Biochemist: The target is a DUF4873 domain-containing protein from Streptomyces: MSTYQGPATFLVDGVGNATEAELQARASGDGKSWSGWIEASPDVFWKAYRGEELRLRMPDGREGRVVVSDVDPTGFLKVTGGGPAPF

The starting minibinder is: NNEENPKTFEEIAEVILKVSNKIWKKLRKLVKKDPEFQSILYDMNSRVLKFLMEIFDLEEKGEVSEKEMKELLKKLRKMRKYQKELVKIVEAAQ

Structure prediction before any mutation:
């Protein structure tokens, strides 16, 4: 299992928003999945909720497509990856 | 004052978001120092999220009745009063 804790860029329709991420990826013989939580201000949440394509960009430039799968009222969005983990 | 009388869904959301972002930044710092603020942050986020979802639903509907808009603006006034109280709380705690 891979994990990442640190800064990232949350892209909403190509527009970047700096965030802090806590991500985990499970690697198995039959598939890979990744998900986690990103910190989001109310403004970023509103943009993401209205957005059509969401991506998470790591500091080294690797990116992964995500969907918002849950919202924590303490100010975090749960994101679930749509492909290989970018970390 | 034009900020006091928003007319579009975007203007209504912007009025709430501007103040919400300010409060959110202060509350997330306060929670680190005093966990008692966590319930206040949760309450604010829950109310703001609910209000934004209602705006989104009305906007997606396309045709919004005068009654629906009147009720939304009433909720906006309540949210702004709530936000004013939150600003007082977070500024006093700094």
């Amino acid at each position: 299992m891979s994990t990442y804790q640190g800064p990232a860029t949350f892209l909403v329709d190509g527009v970047g928003n700096a965030t802090e991420a806590e991500l985990q990826a499970r690697a198995s013989g039959d598939g890979k999945s990744w998900s986690g939580w990103i910190e989001a201000s109310p403004d970023v949440f509103w943009k993401a909720y209205r957005g059509e394509e969401l991506r998470l960009r790591m500091p080294d430039g690797r990116e992964g497509r995500v969907v918002v799968s849950d919202v924590d009222p303490t100010g975090f969005l749960k994101v679930t990856g749509g492909g290989p983990a970018p970390f | 004052n034009n900020e006091e009388n928003p007319k579009t869904f975007e203007e209504i959301a912007e009025v709430i978001l501007k103040v919400s972002n300010k409060i959110w930044k202060k509350l997330r710092k306060l929670v680190k120092k005093d966990p008692e603020f966590q319930s206040i942050l949760y309450d604010m986020n829950s109310r703001v999220l609910k209000f934004l979802m209602e705006i989104f639903d009305l906007e997606e509907k396309g045709e919004v009745s005068e009654k629906e808009m009147k009720e939304l603006l009433k909720k906006l006034r309540k949210m702004r009063k709530y936000q004013k109280e939150l600003v007082k709380i977070v500024e006093a705690a700094q």

All structures and shifts in binding here are computed predictions, unconfirmed by measurement.

What does L52V do in the first round?

Structural biologist: It is inferior by the score. Leu52, on the binder's second helix, rests against the target's Phe45 and Trp46. Valine may be too short to reach both rings, but the variant has no reliable pose to inspect. The starting design remains the template, the best so far.

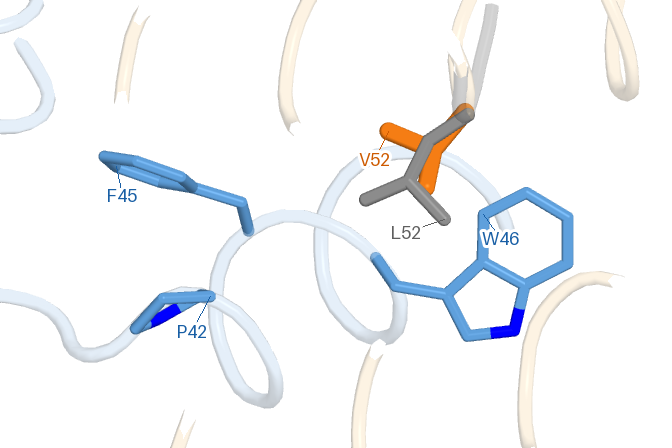
L52V is shown near Pro42, Phe45 and Trp46, with the old side chain gray, the new one orange and target residues blue. In every panel, a dashed line is a polar contact in that particular model; the discussion ignores those that don't recur across predictions.

Biochemist: What about A13K+R28K, on the first helix?

Structural biologist: The calculation disfavors the pair. Lys28 preserves the salt bridge to target Glu39, but Lys13 replaces an alanine touching target Trp46 and puts positive charge near target Arg50. Repulsion is a plausible cause, though binder Asn45 and Ile55 also lose contacts.

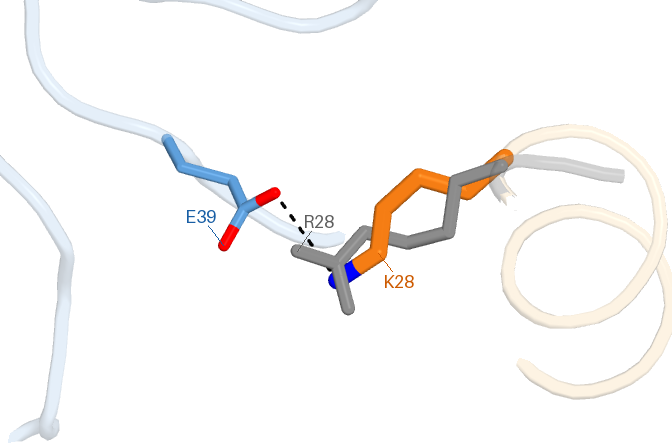
R28K is shown beside target Glu39.

Biochemist: And A13V alone?

Structural biologist: It is about level by the score, so the template stays. Valine meets target Trp46 as alanine does, and binder Leu17 gains contact with target Asp43. Either small nonpolar residue seems acceptable.

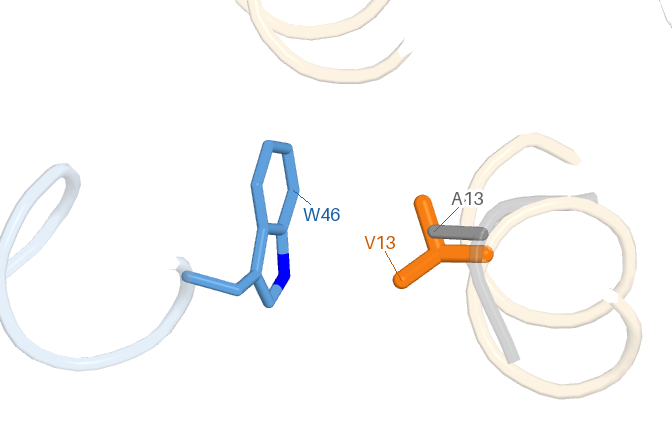
A13V is shown beside target Trp46.

Biochemist: How does L49I+E59Q fare, on the second helix?

Structural biologist: It is more likely to bind, by the model, and becomes the template. Ile49 keeps leucine's contacts with target Phe45 and Val71, while binder Ser46 now meets target Pro73. Gln59 gives up a salt bridge to target Arg50 and only grazes Trp46. Isoleucine's branching may suit this nonpolar patch, but neither change is isolated.

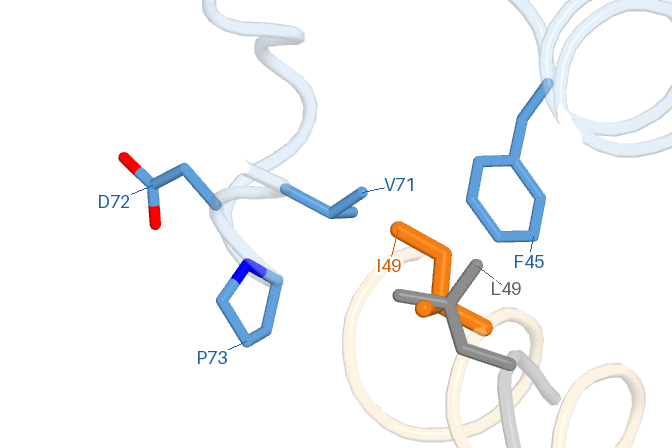
L49I is shown with target Phe45, Val71, Asp72 and Pro73.

Biochemist: What comes of W24Y, on the first helix?

Structural biologist: The calculation favors it, and it is carried forward. Tryptophan spans target Glu39 through Pro42, whereas tyrosine touches only Ser41 and Pro42. Meanwhile, binder Asn45 gains contact with target Pro42 and Thr74, including a hydrogen bond to the Thr74 backbone. The smaller ring may let the binder settle against these loops.

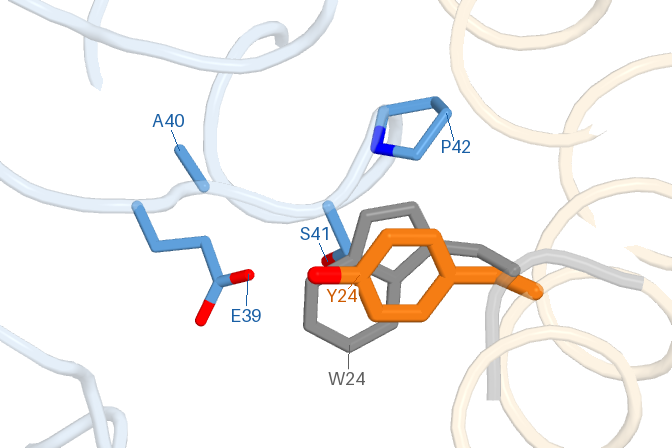
W24Y is shown with target Glu39 through Pro42.

Biochemist: Next is Y24H+S46A+I49A.

Structural biologist: That is inferior by the score. His24 keeps tyrosine's partners, but Ala46 loses serine's packing and backbone hydrogen bond with target Pro73. Ala49 offers target Phe45 less surface, and binder Asn45 lets go of target Thr74. The smaller side chains may loosen the fit, with no single change clearly responsible.

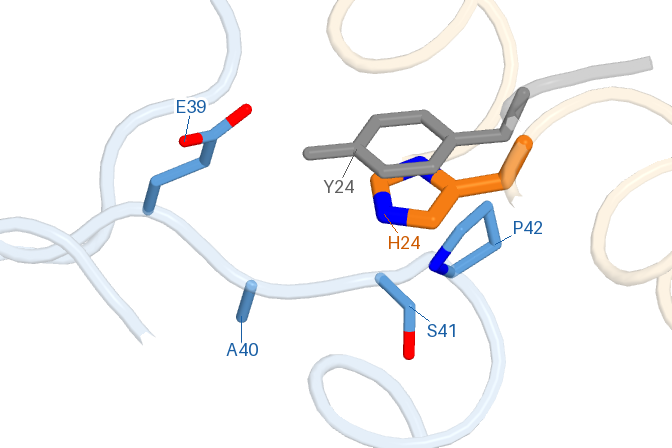
Y24H is shown with target Glu39 through Pro42.

Biochemist: And N45T+K50L, on the second helix?

Structural biologist: This pair is superior by the score and becomes the template. Thr45 keeps the hydrogen bond to target Thr74 but no longer touches Gly75. Leu50 lies against target Pro73, as lysine does. Leucine may suit that nonpolar ring better, though the contacts don't clearly explain the gain.

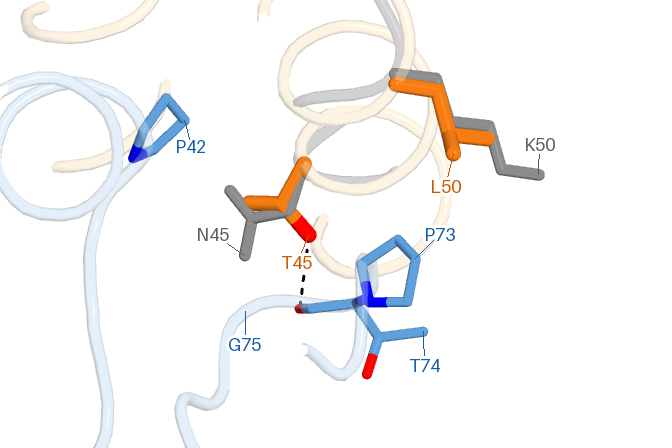
N45T+K50L is shown with target Pro42, Pro73, Thr74 and Gly75.

Biochemist: What happens with Y24F?

Structural biologist: Binding is less likely, by the model. Phe24 adds contacts with target Ala40 and Gly75, yet binder Thr45 loses target Pro42 and Thr74, hydrogen bond included. Only a hydroxyl is removed, so I infer that it helps position the ring in a way that leaves those neighboring contacts intact.

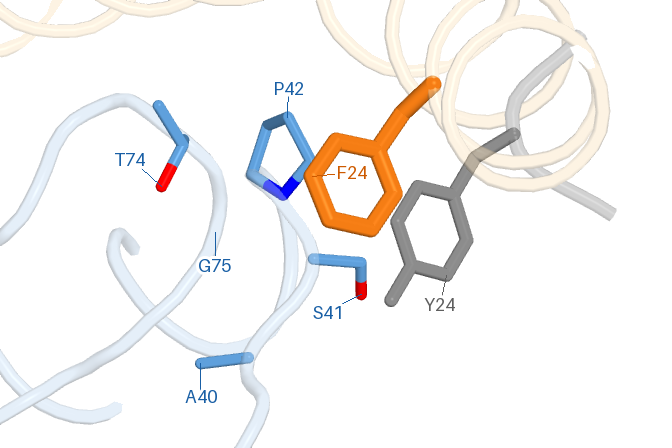
Y24F is shown with target Ala40, Ser41, Pro42, Thr74 and Gly75.

Biochemist: How about Y42N+I49V, both on the second helix?

Structural biologist: It is strongly disfavored by the calculation. Binder Asn42 still touches target Thr74, while Val49 keeps target Phe45 but trades Pro73 for Val71. Binder Leu50 also loses Pro73. Both side chains shrink, so thinner packing is a possible reason.

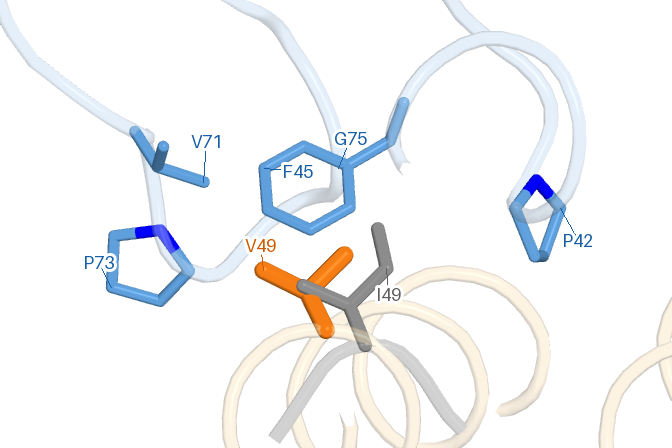
I49V is shown with target Pro42, Phe45, Val71 and Pro73.

Biochemist: And I49V+L52Q?

Structural biologist: By the score, it is far inferior. Val49 retains isoleucine's partners this time. Gln52 hydrogen-bonds to the backbone of target Pro42 and still meets Trp46, but both it and binder Met53 lose target Phe45. A polar amide probably suits this aromatic patch poorly, although valine may contribute.

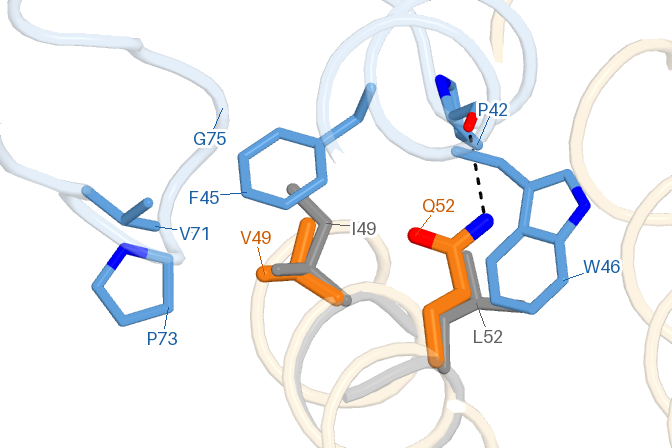
I49V+L52Q is shown with target Pro42, Phe45, Trp46 and Pro73.

Biochemist: What does A13F+Y24N+L52S give?

Structural biologist: A design much less likely to bind, by the model, with no dependable pose. It removes the tyrosine against target Ser41 and Pro42 and the leucine against Phe45 and Trp46, while adding bulk beside Trp46. Lost packing or crowding could be responsible.

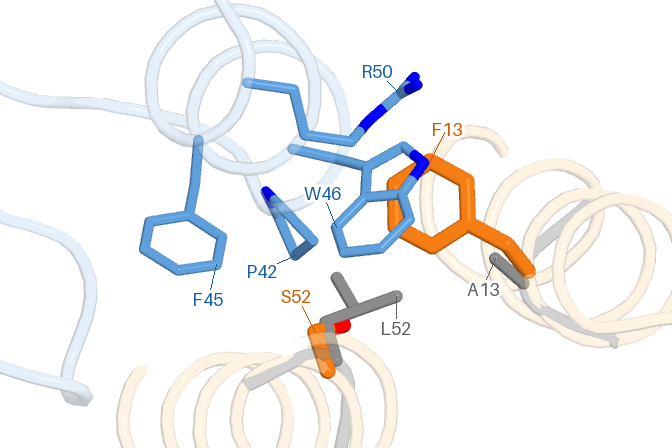
A13F+L52S is laid onto the template's pose near target Pro42, Phe45, Trp46 and Arg50.

Biochemist: The next round is E10L+I49M.

Structural biologist: The calculation disfavors it heavily. On the first helix, Leu10 cannot form glutamate's salt bridge to target Arg50. Met49 reaches target Val71 and Leu77 but leaves Pro73, and binder Thr45 and Ser46 lose their hydrogen bonds to the target backbone. The lost charge and a poorer fit against that loop could both matter.

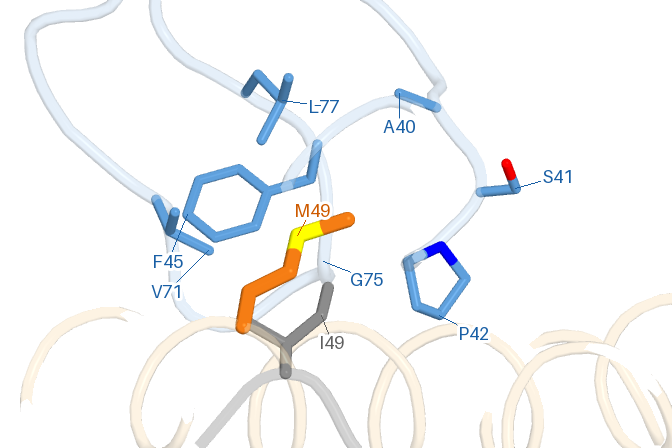
I49M is shown with target Phe45, Val71 and Leu77 among its neighbors.

Biochemist: What about T45N+L52V?

Structural biologist: It is inferior by the score. Asn45 keeps the hydrogen bond to target Thr74 and adds Gly75. Val52, however, loses target Phe45, and binder Phe56 loses target Trp46. Since L52V also fares worse alone, valine is the likelier cause.

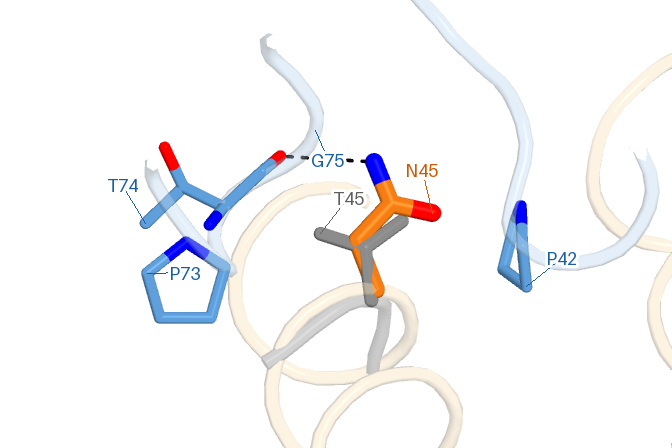
T45N is shown with target Pro42, Pro73, Thr74 and Gly75.

Biochemist: And E10Q+S46I+I49Q?

Structural biologist: Binding is far less likely, by the model. Gln10 forfeits the salt bridge to target Arg50. Ile46 shifts from target Pro73 to Val71 and Asp72, losing the backbone hydrogen bond, and Gln49 sets a polar side chain against target Phe45. Binder Thr45 also loses target Thr74. A new hydrogen bond from binder Tyr24 to target Glu39 apparently cannot compensate.

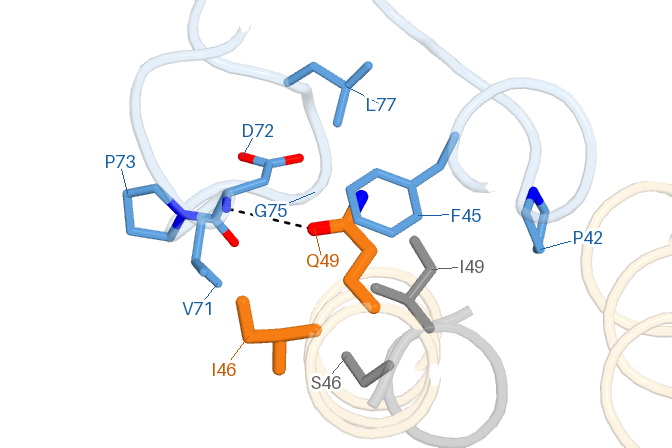
S46I+I49Q is shown with target Phe45, Val71, Asp72 and Pro73.

Biochemist: How does L17A+R28F+Y42F do?

Structural biologist: It is far inferior by the score, and its placement is uncertain. In the template, first-helix Leu17 touches target Pro42, Asp43 and Trp46, Arg28 pairs with target Glu39, and Tyr42 meets target Thr74. Shortening the leucine and removing the charge plausibly hurt, but the effects cannot be separated.

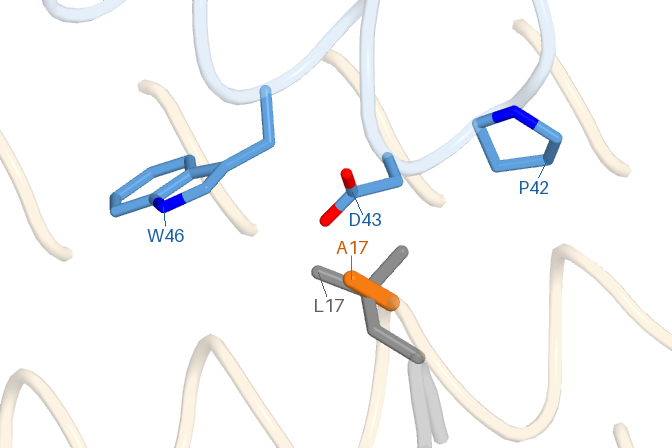
L17A is shown with target Pro42, Asp43 and Trp46.

Biochemist: What about N21K+R28K+T45N?

Structural biologist: The calculation favors it, making it the new template. On the first helix, Lys21 rests against target Asp43, which asparagine only brushes, and Lys28 maintains the salt bridge to target Glu39. Binder Asn45 adds target Gly75, and Ile49 gains target Pro42. Positive charge near Asp43 may help, although no salt bridge appears there and the credit belongs to the set.

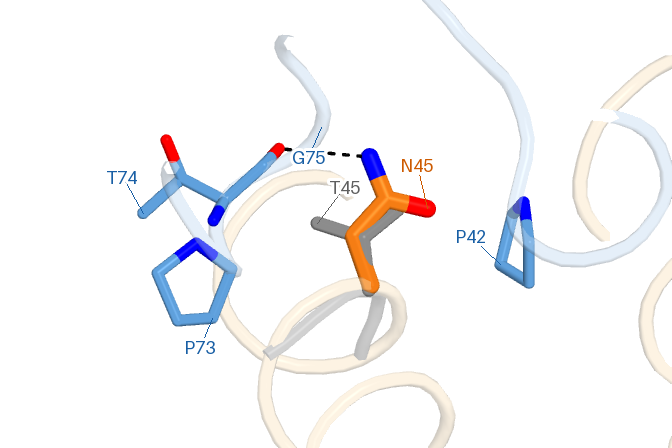
T45N is shown beside target Pro42 and Pro73 through Gly75.

Biochemist: Which design is best overall?

Structural biologist: That one, which is far superior to the start by the score and has a confidently predicted interface. It carries N21K+W24Y+R28K+L49I+K50L+E59Q, with position 45 back to asparagine: NNEENPKTFEEIAEVILKVSKKIYKKLKKLVKKDPEFQSILYDMNSRVILFLMEIFDLQEKGEVSEKEMKELLKKLRKMRKYQKELVKIVEAAQ

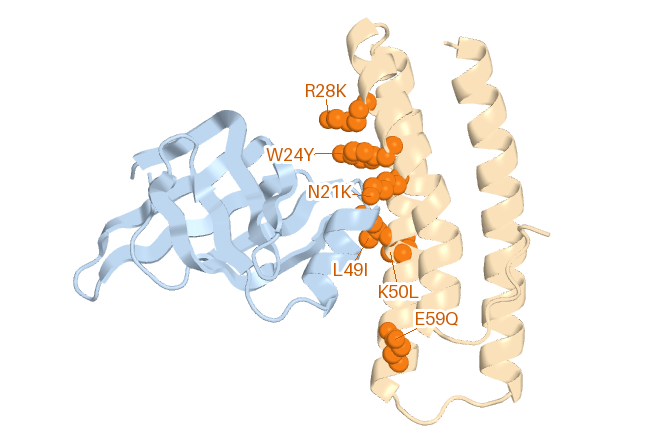
The final complex is shown with the target pale blue, the binder pale orange and side chains that differ from the start as orange spheres.

Biochemist: So what does this target want from a binder?

Structural biologist: The predictions favor nonpolar cover for the target's Pro42, Phe45 and Trp46, supplied chiefly by binder Leu17, Ile49, Leu52, Met53 and Phe56. Position 52 does best with leucine, and position 13 accepts alanine or valine. At 24, tyrosine beats both tryptophan and phenylalanine.

Along the target's Pro73 to Gly75 loop, favored designs make hydrogen bonds through binder Asn45 or Thr45 and the Ser46 backbone, with Leu50 against the proline. Around the edge, the binder's charges complement the target's: Glu10 with target Arg50, lysine or arginine at 28 with target Glu39, and Lys21 near target Asp43.

The predictions argue against shorter or polar residues at 52. Less certainly, since these changes come in combinations, they disfavor lysine or phenylalanine at 13, trimming Leu17, removing the charges at 10 and 28, and replacing Ile49 with alanine, valine, methionine or glutamine.